Designing a minibinder against a DUF4258 domain-containing protein

The starting design is a helical minibinder of 75 residues, modelled with its second, third and fourth helices against a DUF4258 domain-containing protein from Bdellovibrionota. Every structure and effect described here is a computed prediction, and none has been measured.

Target sequence: MGLSDKRKRFYKIRANCKVVVRYHAYGDYPEREFTQLEIKNLVKYGNGRVTENDSPEAITESFLYFPKDDEDRECKLVVLLEEVEIEDENGTITKETIIVCSAYREV

Starting binder: MSVKEKAKAYILKEIEEAGGDVDEFMPSSKNMKKVVSFYVRVKTGKEYEEMSYDELSDLQDQAFDIVREVRKELQ

Predicted structure:
Amino acid sequence: MGLSDKRKRFYKIRANCKVVVRYHAYGDYPEREFTQLEIKNLVKYGNGRVTENDSPEAITESFLYFPKDDEDRECKLVVLLEEVEIEDENGTITKETIIVCSAYREV
Amino acid sequence: MSVKEKAKAYILKEIEEAGGDVDEFMPSSKNMKKVVSFYVRVKTGKEYEEMSYDELSDLQDQAFDIVREVRKELQ
């Protein structure tokens, strides 16, 4: 999936989809002062640019999202879009999920 | 009033106090924390800080859904 498609899908689904914040994104680095709620809010309702994740150790299909926090500081979120299959009484359905792998403040 | 109706009334009050623009309200995590904290209180009878990670994740999603309903009703 190319960056243009990732950007379009991110903006299309973010308000309504499940957002999973990995503990590593906020809990392993308390000095960054992120909370689960802040990261979710940045993903769902924040404003920011999206770029390729060019790191040689980048997670496959991840990309970077740069929202601004309440104090107008630019953050960097490592984001991944996934489809998760859920079984219910009516069969298998696909549920879109946004995973936040890492979060950095003041980039 | 139901939990959802209480939450909607609170959300409308907070939006008005913040200037009346829901599209400027929702990007602010400080404003949304107030909403989620209120929702946790009325839904569970407990404070936000008493909730586990998984409980908060579900309650945040529920509260966020209610704010989106309010936004639709204001359009």
């Amino acid at each position: 999936m190319g960056l243009s498609d990732k950007r379009k899908r991110f903006y299309k689904i973010r308000a309504n989809c499940k957002v999973v914040v990995r503990y590593h994104a906020y809990g392993d680095y308390p000095e960054r002062e992120f909370t689960q709620l802040e990261i979710k809010n940045l993903v769902k309702y924040g404003n920011g640019r999206v770029t390729e994740n060019d790191s040689p150790e980048a997670i496959t299909e991840s990309f970077l999202y740069f929202p601004k926090d309440d104090e107008d500081r630019e953050c960097k979120l490592v984001v991944l879009l996934e489809e998760v299959e859920i079984e219910d009484e009516n069969g298998t359905i696909t549920k879109e999920t946004i995973i936040v792998c890492s979060a950095y403040r003041e980039v | 009033m139901s939990v959802k109706e209480k939450a909607k009334a609170y959300i409308l009050k907070e939006i008005e106090e913040a200037g009346g623009d829901v599209d400027e309200f929702m990007p602010s995590s400080k404003n949304m924390k107030k909403v989620v904290s209120f929702y946790v209180r009325v839904k569970t009878g407990k404070e936000y800080e008493e909730m586990s990670y998984d409980e908060l994740s579900d309650l945040q999603d529920q509260a966020f859904d209610i704010v989106r309903e309010v936004r639709k009703e204001l359009q």

The binder lies along the target helix bearing Gln36, Leu37, Lys40, Asn41, Lys44 and Tyr45. Binder Phe64 rests against the last four, while binder Ser57, Gln60 and Asp61 surround target Lys40. On one flank, binder Ser29 and Lys30 hydrogen-bond to target Asp70; on another, binder Arg68 reaches target Ala15 and Asn16. Each candidate edits the parent sequence, meaning the best binder so far, and is compared with it.

With p.Lys30Phe, p.Ser57Met and p.Phe64Leu in place, the binder is predicted to fall far short of the parent sequence. No reliable pose emerges. Methionine lacks the hydroxyl that serine offered target Lys40, and leucine is smaller than the ring that spanned target Lys40 to Tyr45, so either could contribute.

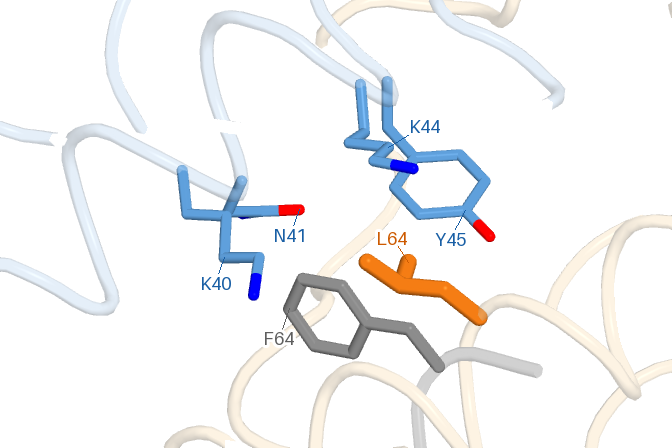
The p.Phe64Leu site, with the old side chain gray, the new one orange, and target Lys40, Asn41, Lys44 and Tyr45 blue. The close-ups each come from a single predicted structure, whose polar contacts are dashed; some don't hold up in repeat predictions, and the text doesn't count them.

On the matter of p.Met26Phe, p.Tyr53Trp and p.Gln60Tyr, predicted binding suffers badly, and the binder's placement becomes uncertain. Binder Tyr53 had hydrogen-bonded to the backbone of target Val21, and Gln60 to target Lys40. Larger aromatics at all three sites may crowd the interface.

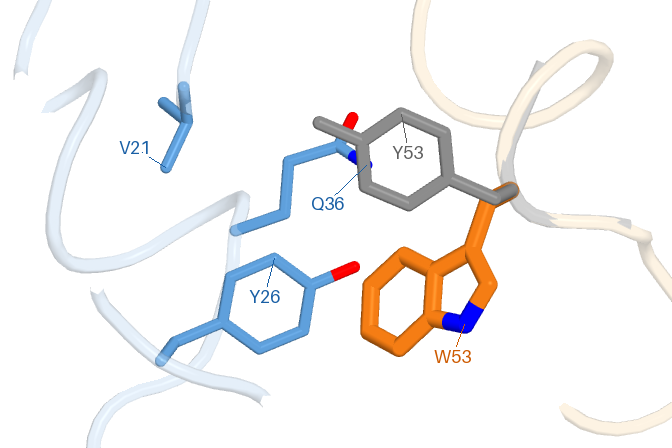
The p.Tyr53Trp edit, laid onto the parent's pose, near target Val21, Tyr26 and Gln36.

The set p.Pro27Ser, p.Ser28Glu, p.Lys30Glu and p.Met32Ala likely makes a much poorer binder than the parent. Binder positions 27 and 30 lose their backbone hydrogen bonds to target Asn41 and Asp70, respectively, and Ala32 no longer reaches target Tyr45. The new glutamates may also be repelled by that aspartate.

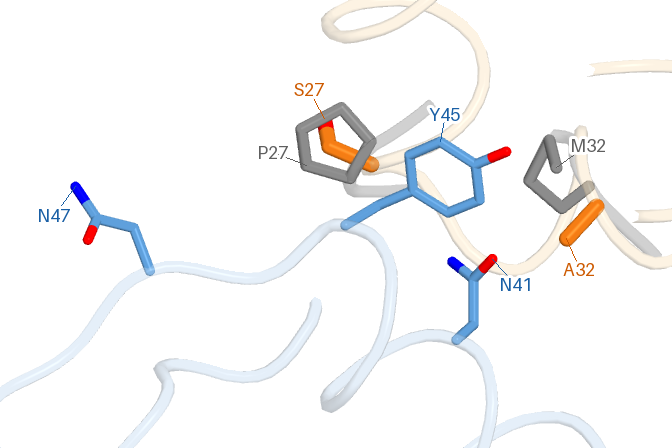
The p.Pro27Ser and p.Met32Ala edits beside target Asn41, Tyr45 and Asn47.

Introducing p.Pro27Ile, p.Lys33Val, p.Val36Ile and p.Ser57Asn is expected to lower binding sharply. The model cannot settle on a pose. Binder Lys33 and Val36 had both touched target Leu37, and Pro27 lay against target Tyr45. Reshaping these helical positions could spoil the fit, though no single edit can be blamed.

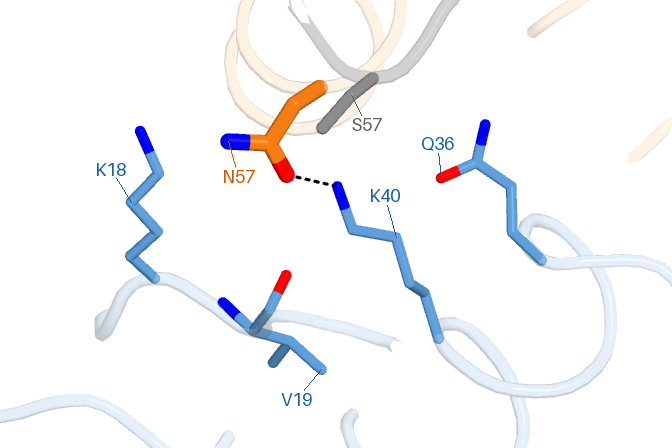
The p.Ser57Asn edit among target Lys18, Val19, Gln36 and Lys40.

With p.Ser29Asn, p.Lys30Leu and p.Met32Val, the modelled binder greatly underperforms the parent and has no dependable placement. The edits disturb both binder residues bonded to target Asp70 and shorten the side chain that reached target Asn41 and Tyr45, plausibly loosening this flank.

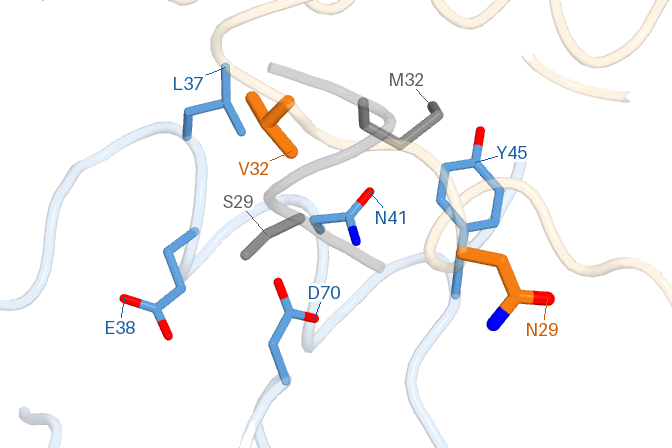
The p.Ser29Asn and p.Met32Val edits, overlaid on the parent's pose, with target Leu37, Glu38, Asn41, Tyr45 and Asp70.

As for p.Met26Leu, p.Met32Ile and p.Gln60Glu, predicted binding improves. Binder Glu60, in the fourth helix, turns a hydrogen bond with target Lys40 into a salt bridge. Leu26 preserves the methionine's contacts, while Ile32 trades target Tyr45 for Leu37, and binder Val67 and Arg71 now meet that tyrosine. Charge pairing and closer hydrophobic fit probably outweigh the hydrogen bonds lost from binder Ser29 and Tyr53. This candidate becomes the parent sequence.

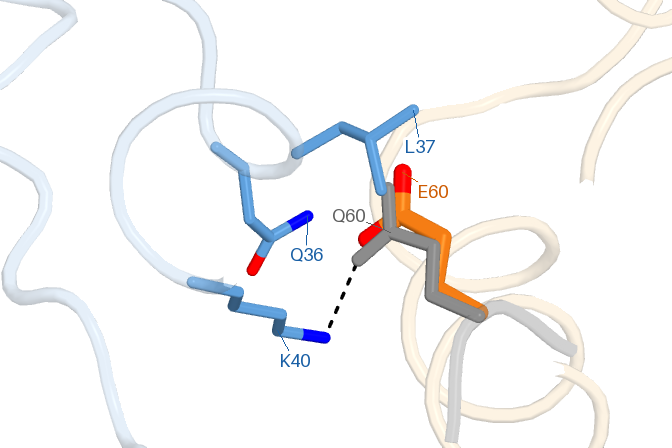
The p.Gln60Glu edit with target Gln36, Leu37 and Lys40.

Together, p.Lys30Leu, p.Tyr48Glu and p.Phe64Arg likely give a far weaker binder, and no trustworthy pose is found. Binder Tyr48 and Phe64 had both covered target Leu37. Charged replacements suit that nonpolar side chain poorly, and arginine would also face target Lys40 and Lys44.

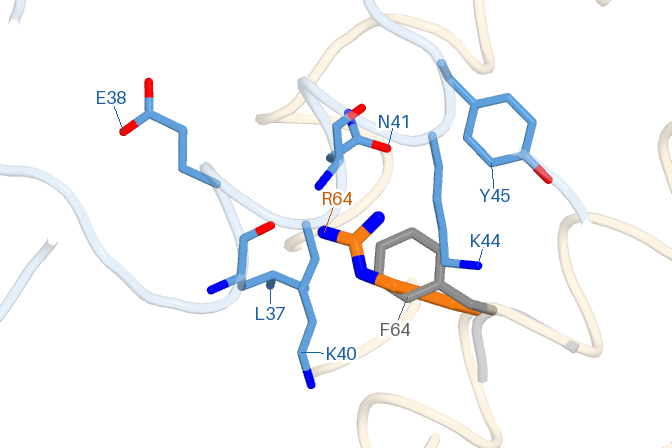
The p.Phe64Arg edit on the parent's pose, with target Leu37, Glu38, Lys40, Asn41, Lys44 and Tyr45.

Introducing p.Leu26Ile, p.Ser28Ala and p.Arg71Pro greatly lowers predicted binding. Binder Ile26 still touches target Tyr45 but loses the backbone bond to Asn41, and Ala28 gives up a hydrogen bond to target Asp70. Pro71 abandons target Tyr45 and, lacking an amide hydrogen, may disrupt the fourth helix.

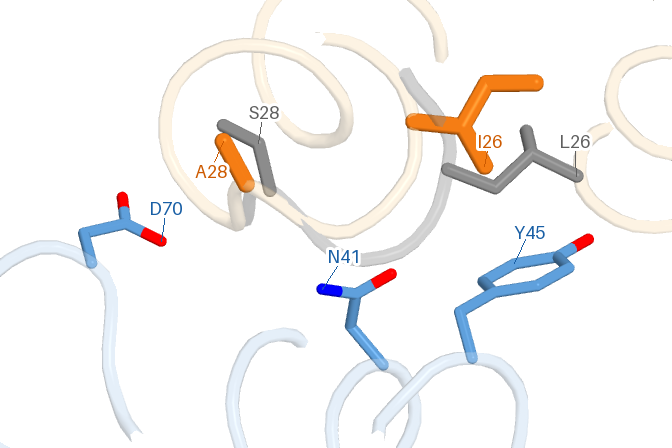
The p.Leu26Ile and p.Ser28Ala edits near target Asn41, Tyr45 and Asp70.

With p.Pro27Ser, p.Ser29Phe, p.Ser57Asp and p.Arg68His in place, the binder appears in the model to outbind the parent. Binder Phe29 extends onto target Leu37 and adds a backbone bond to Asn41, perhaps compensating as position 27 withdraws from Asn41 and Tyr45. Asp57 forms another salt bridge with target Lys40. His68 hydrogen-bonds to target Asn16 and removes a positive charge near Lys44. The credit cannot be divided, and all four edits pass into the new parent sequence.

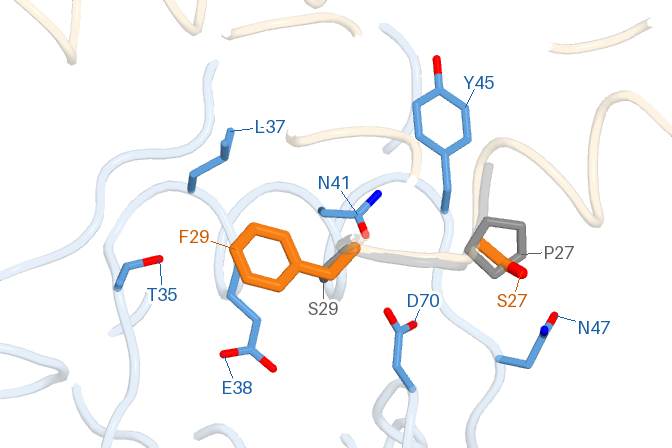
The p.Ser29Phe and p.Pro27Ser edits with target Thr35, Leu37, Glu38, Asn41, Tyr45, Asn47 and Asp70.

Under p.Lys30Arg, p.Val36Leu, p.Asp61Ala and p.Arg71Gln, computed binding suffers severely, leaving the pose unresolved. Binder Asp61 had paired with target Lys18 and Lys40, which alanine cannot do. That is a plausible cause, although the side chains against target Leu37 and Tyr45 change too.

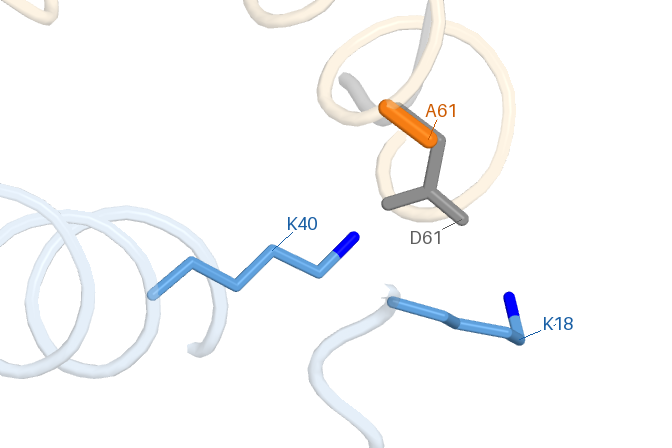
The p.Asp61Ala edit, superposed on the parent's pose, with target Lys18 and Lys40.

The combination p.Ile32Val, p.Glu60Arg, p.Phe64Trp and p.Val67Arg is likely a far poorer binder, with no convincing placement. Binder Arg60 would replace attraction to target Lys40 with repulsion, and tryptophan may be too large for the central site that phenylalanine filled.

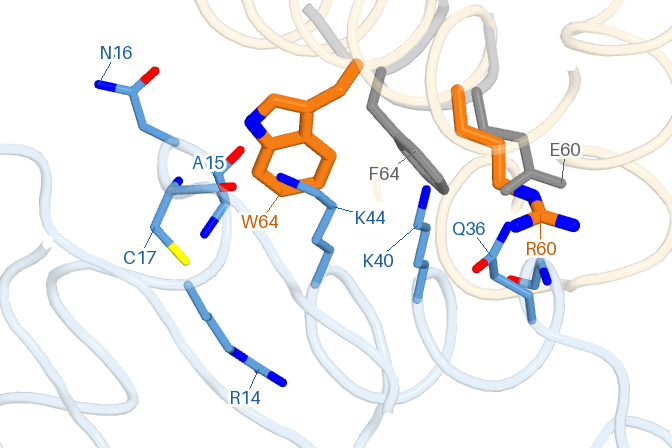
The p.Phe64Trp and p.Glu60Arg edits on the parent's pose, with target residues including Gln36, Leu37, Lys40 and Lys44.

Introducing p.Leu26Phe, p.Ile32Pro, p.Leu56Val and p.Arg71Tyr should, by prediction, weaken binding drastically. The docking becomes uncertain. Proline may break the third helix where binder Ile32 met target Leu37 and Asn41, while new rings at binder positions 26 and 71 might crowd target Tyr45.

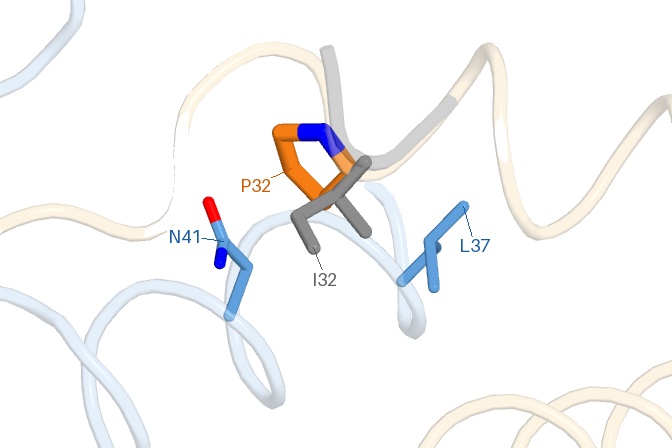
The p.Ile32Pro edit, placed on the parent's pose, beside target Leu37 and Asn41.

With p.Lys30Met, p.Lys33Thr, p.Asp57Asn and p.Val67Ile, the binder is predicted to roughly match the parent. Binder Asn57 exchanges the salt bridge for hydrogen bonds to target Gln36 and Lys40, suggesting that a neutral polar group can serve here. Met30 retains the backbone bond to target Asp70, Ile67 still meets Tyr45, and position 33 stays peripheral. These edits are not retained.

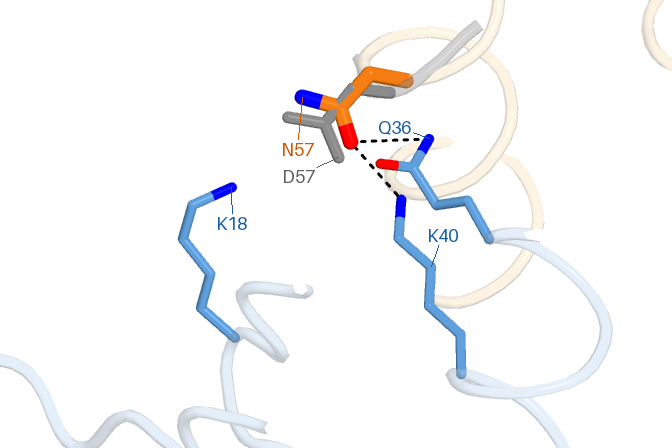
The p.Asp57Asn edit with target Lys18, Gln36 and Lys40.

In the case of p.Lys30Leu, p.Glu60Phe, p.Asp61Phe and p.Phe64Asp, predicted binding drops steeply and no credible pose remains. Rings replace the binder acids that paired with target Lys40, and an acid replaces the central ring, probably inverting the pattern this surface needs.

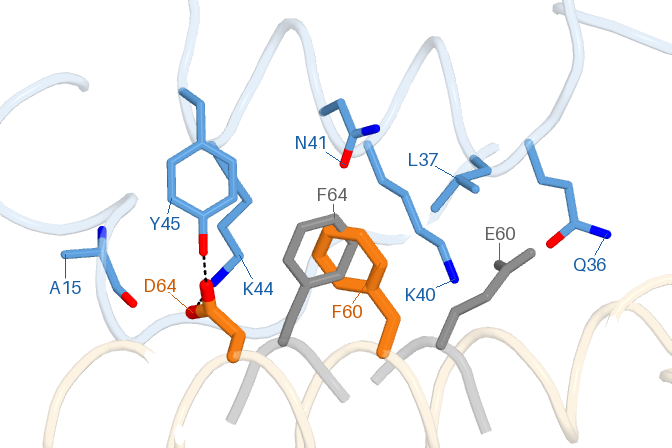
The p.Phe64Asp and p.Glu60Phe edits with target Ala15, Gln36, Leu37, Lys40, Asn41, Lys44 and Tyr45.

A candidate carrying p.Ser28Asp, p.Lys30Tyr, p.Val36Phe and p.Glu60Ile likely binds much more weakly than the parent. Binder Ile60 touches target Lys40 but cannot form a salt bridge, and Phe36 stays against target Leu37. Positions 28 and 30 leave target Asp70, possibly through charge repulsion at 28, and binder Leu26 and Phe29 lose their backbone bonds to target Asn41.

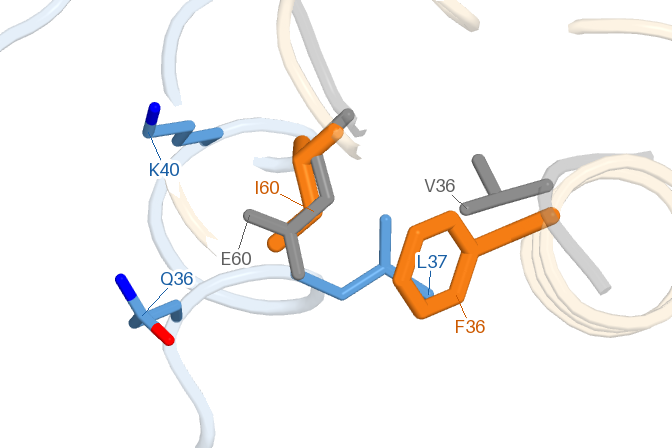
The p.Glu60Ile and p.Val36Phe edits near target Gln36, Leu37 and Lys40.

Introducing p.Ser28Ala, p.Lys30Thr and p.Lys33Phe is expected to leave binding about intact. Binder Ala28 loses its hydrogen bond to target Asp70, but Thr30 keeps the backbone bond, and Phe33 only grazes target Leu37. The serine therefore seems dispensable, so its earlier replacement probably does not explain that candidate's decline. The parent sequence stays.

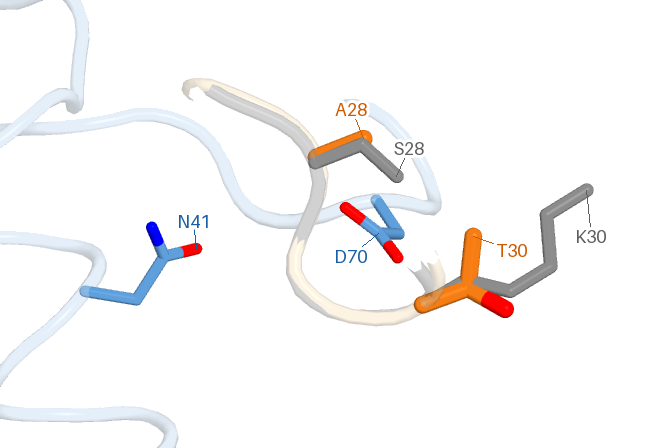
The p.Ser28Ala and p.Lys30Thr edits beside target Asn41 and Asp70.

The best design overall carries p.Met26Leu, p.Pro27Ser, p.Ser29Phe, p.Met32Ile, p.Ser57Asp, p.Gln60Glu and p.Arg68His. It is predicted to bind far better than the start, through a confidently modelled interface.

Final binder: MSVKEKAKAYILKEIEEAGGDVDEFLSSFKNIKKVVSFYVRVKTGKEYEEMSYDELDDLEDQAFDIVHEVRKELQ

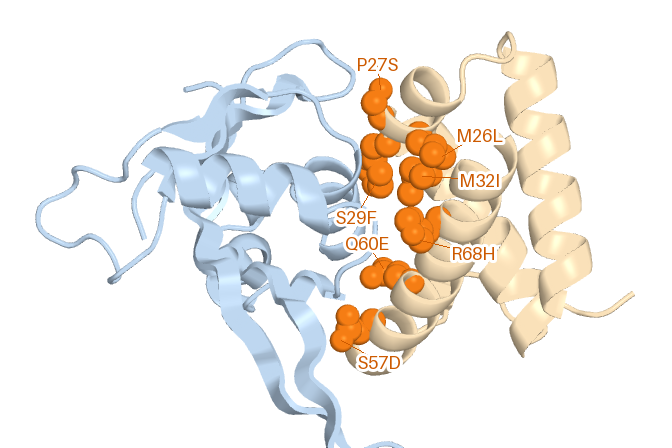
The final complex, with the target pale blue, the binder pale orange, and side chains that differ from the start as orange spheres.

The predictions favor acids at binder positions 60 and 61 around target Lys40, with aspartate or asparagine at 57. They favor phenylalanine at 64, and nonpolar side chains such as Phe29, Ile32, Val36 and Leu26 over target Leu37 and Tyr45. Histidine at 68 suits target Asn16 and Lys44. Backbone bonds to target Asn41 and Asp70 appear worth preserving, while positions 28, 30 and 33 accept some side-chain variety.

Because edits always came in groups, the cautions are inferences. The predictions argue against positive charge facing the target's lysines, acids beside its Asp70, proline newly placed in the binder's helices, and nonpolar replacements at 60 or 61. Every candidate that replaced binder Phe64 or Val36 also fared far worse in the model.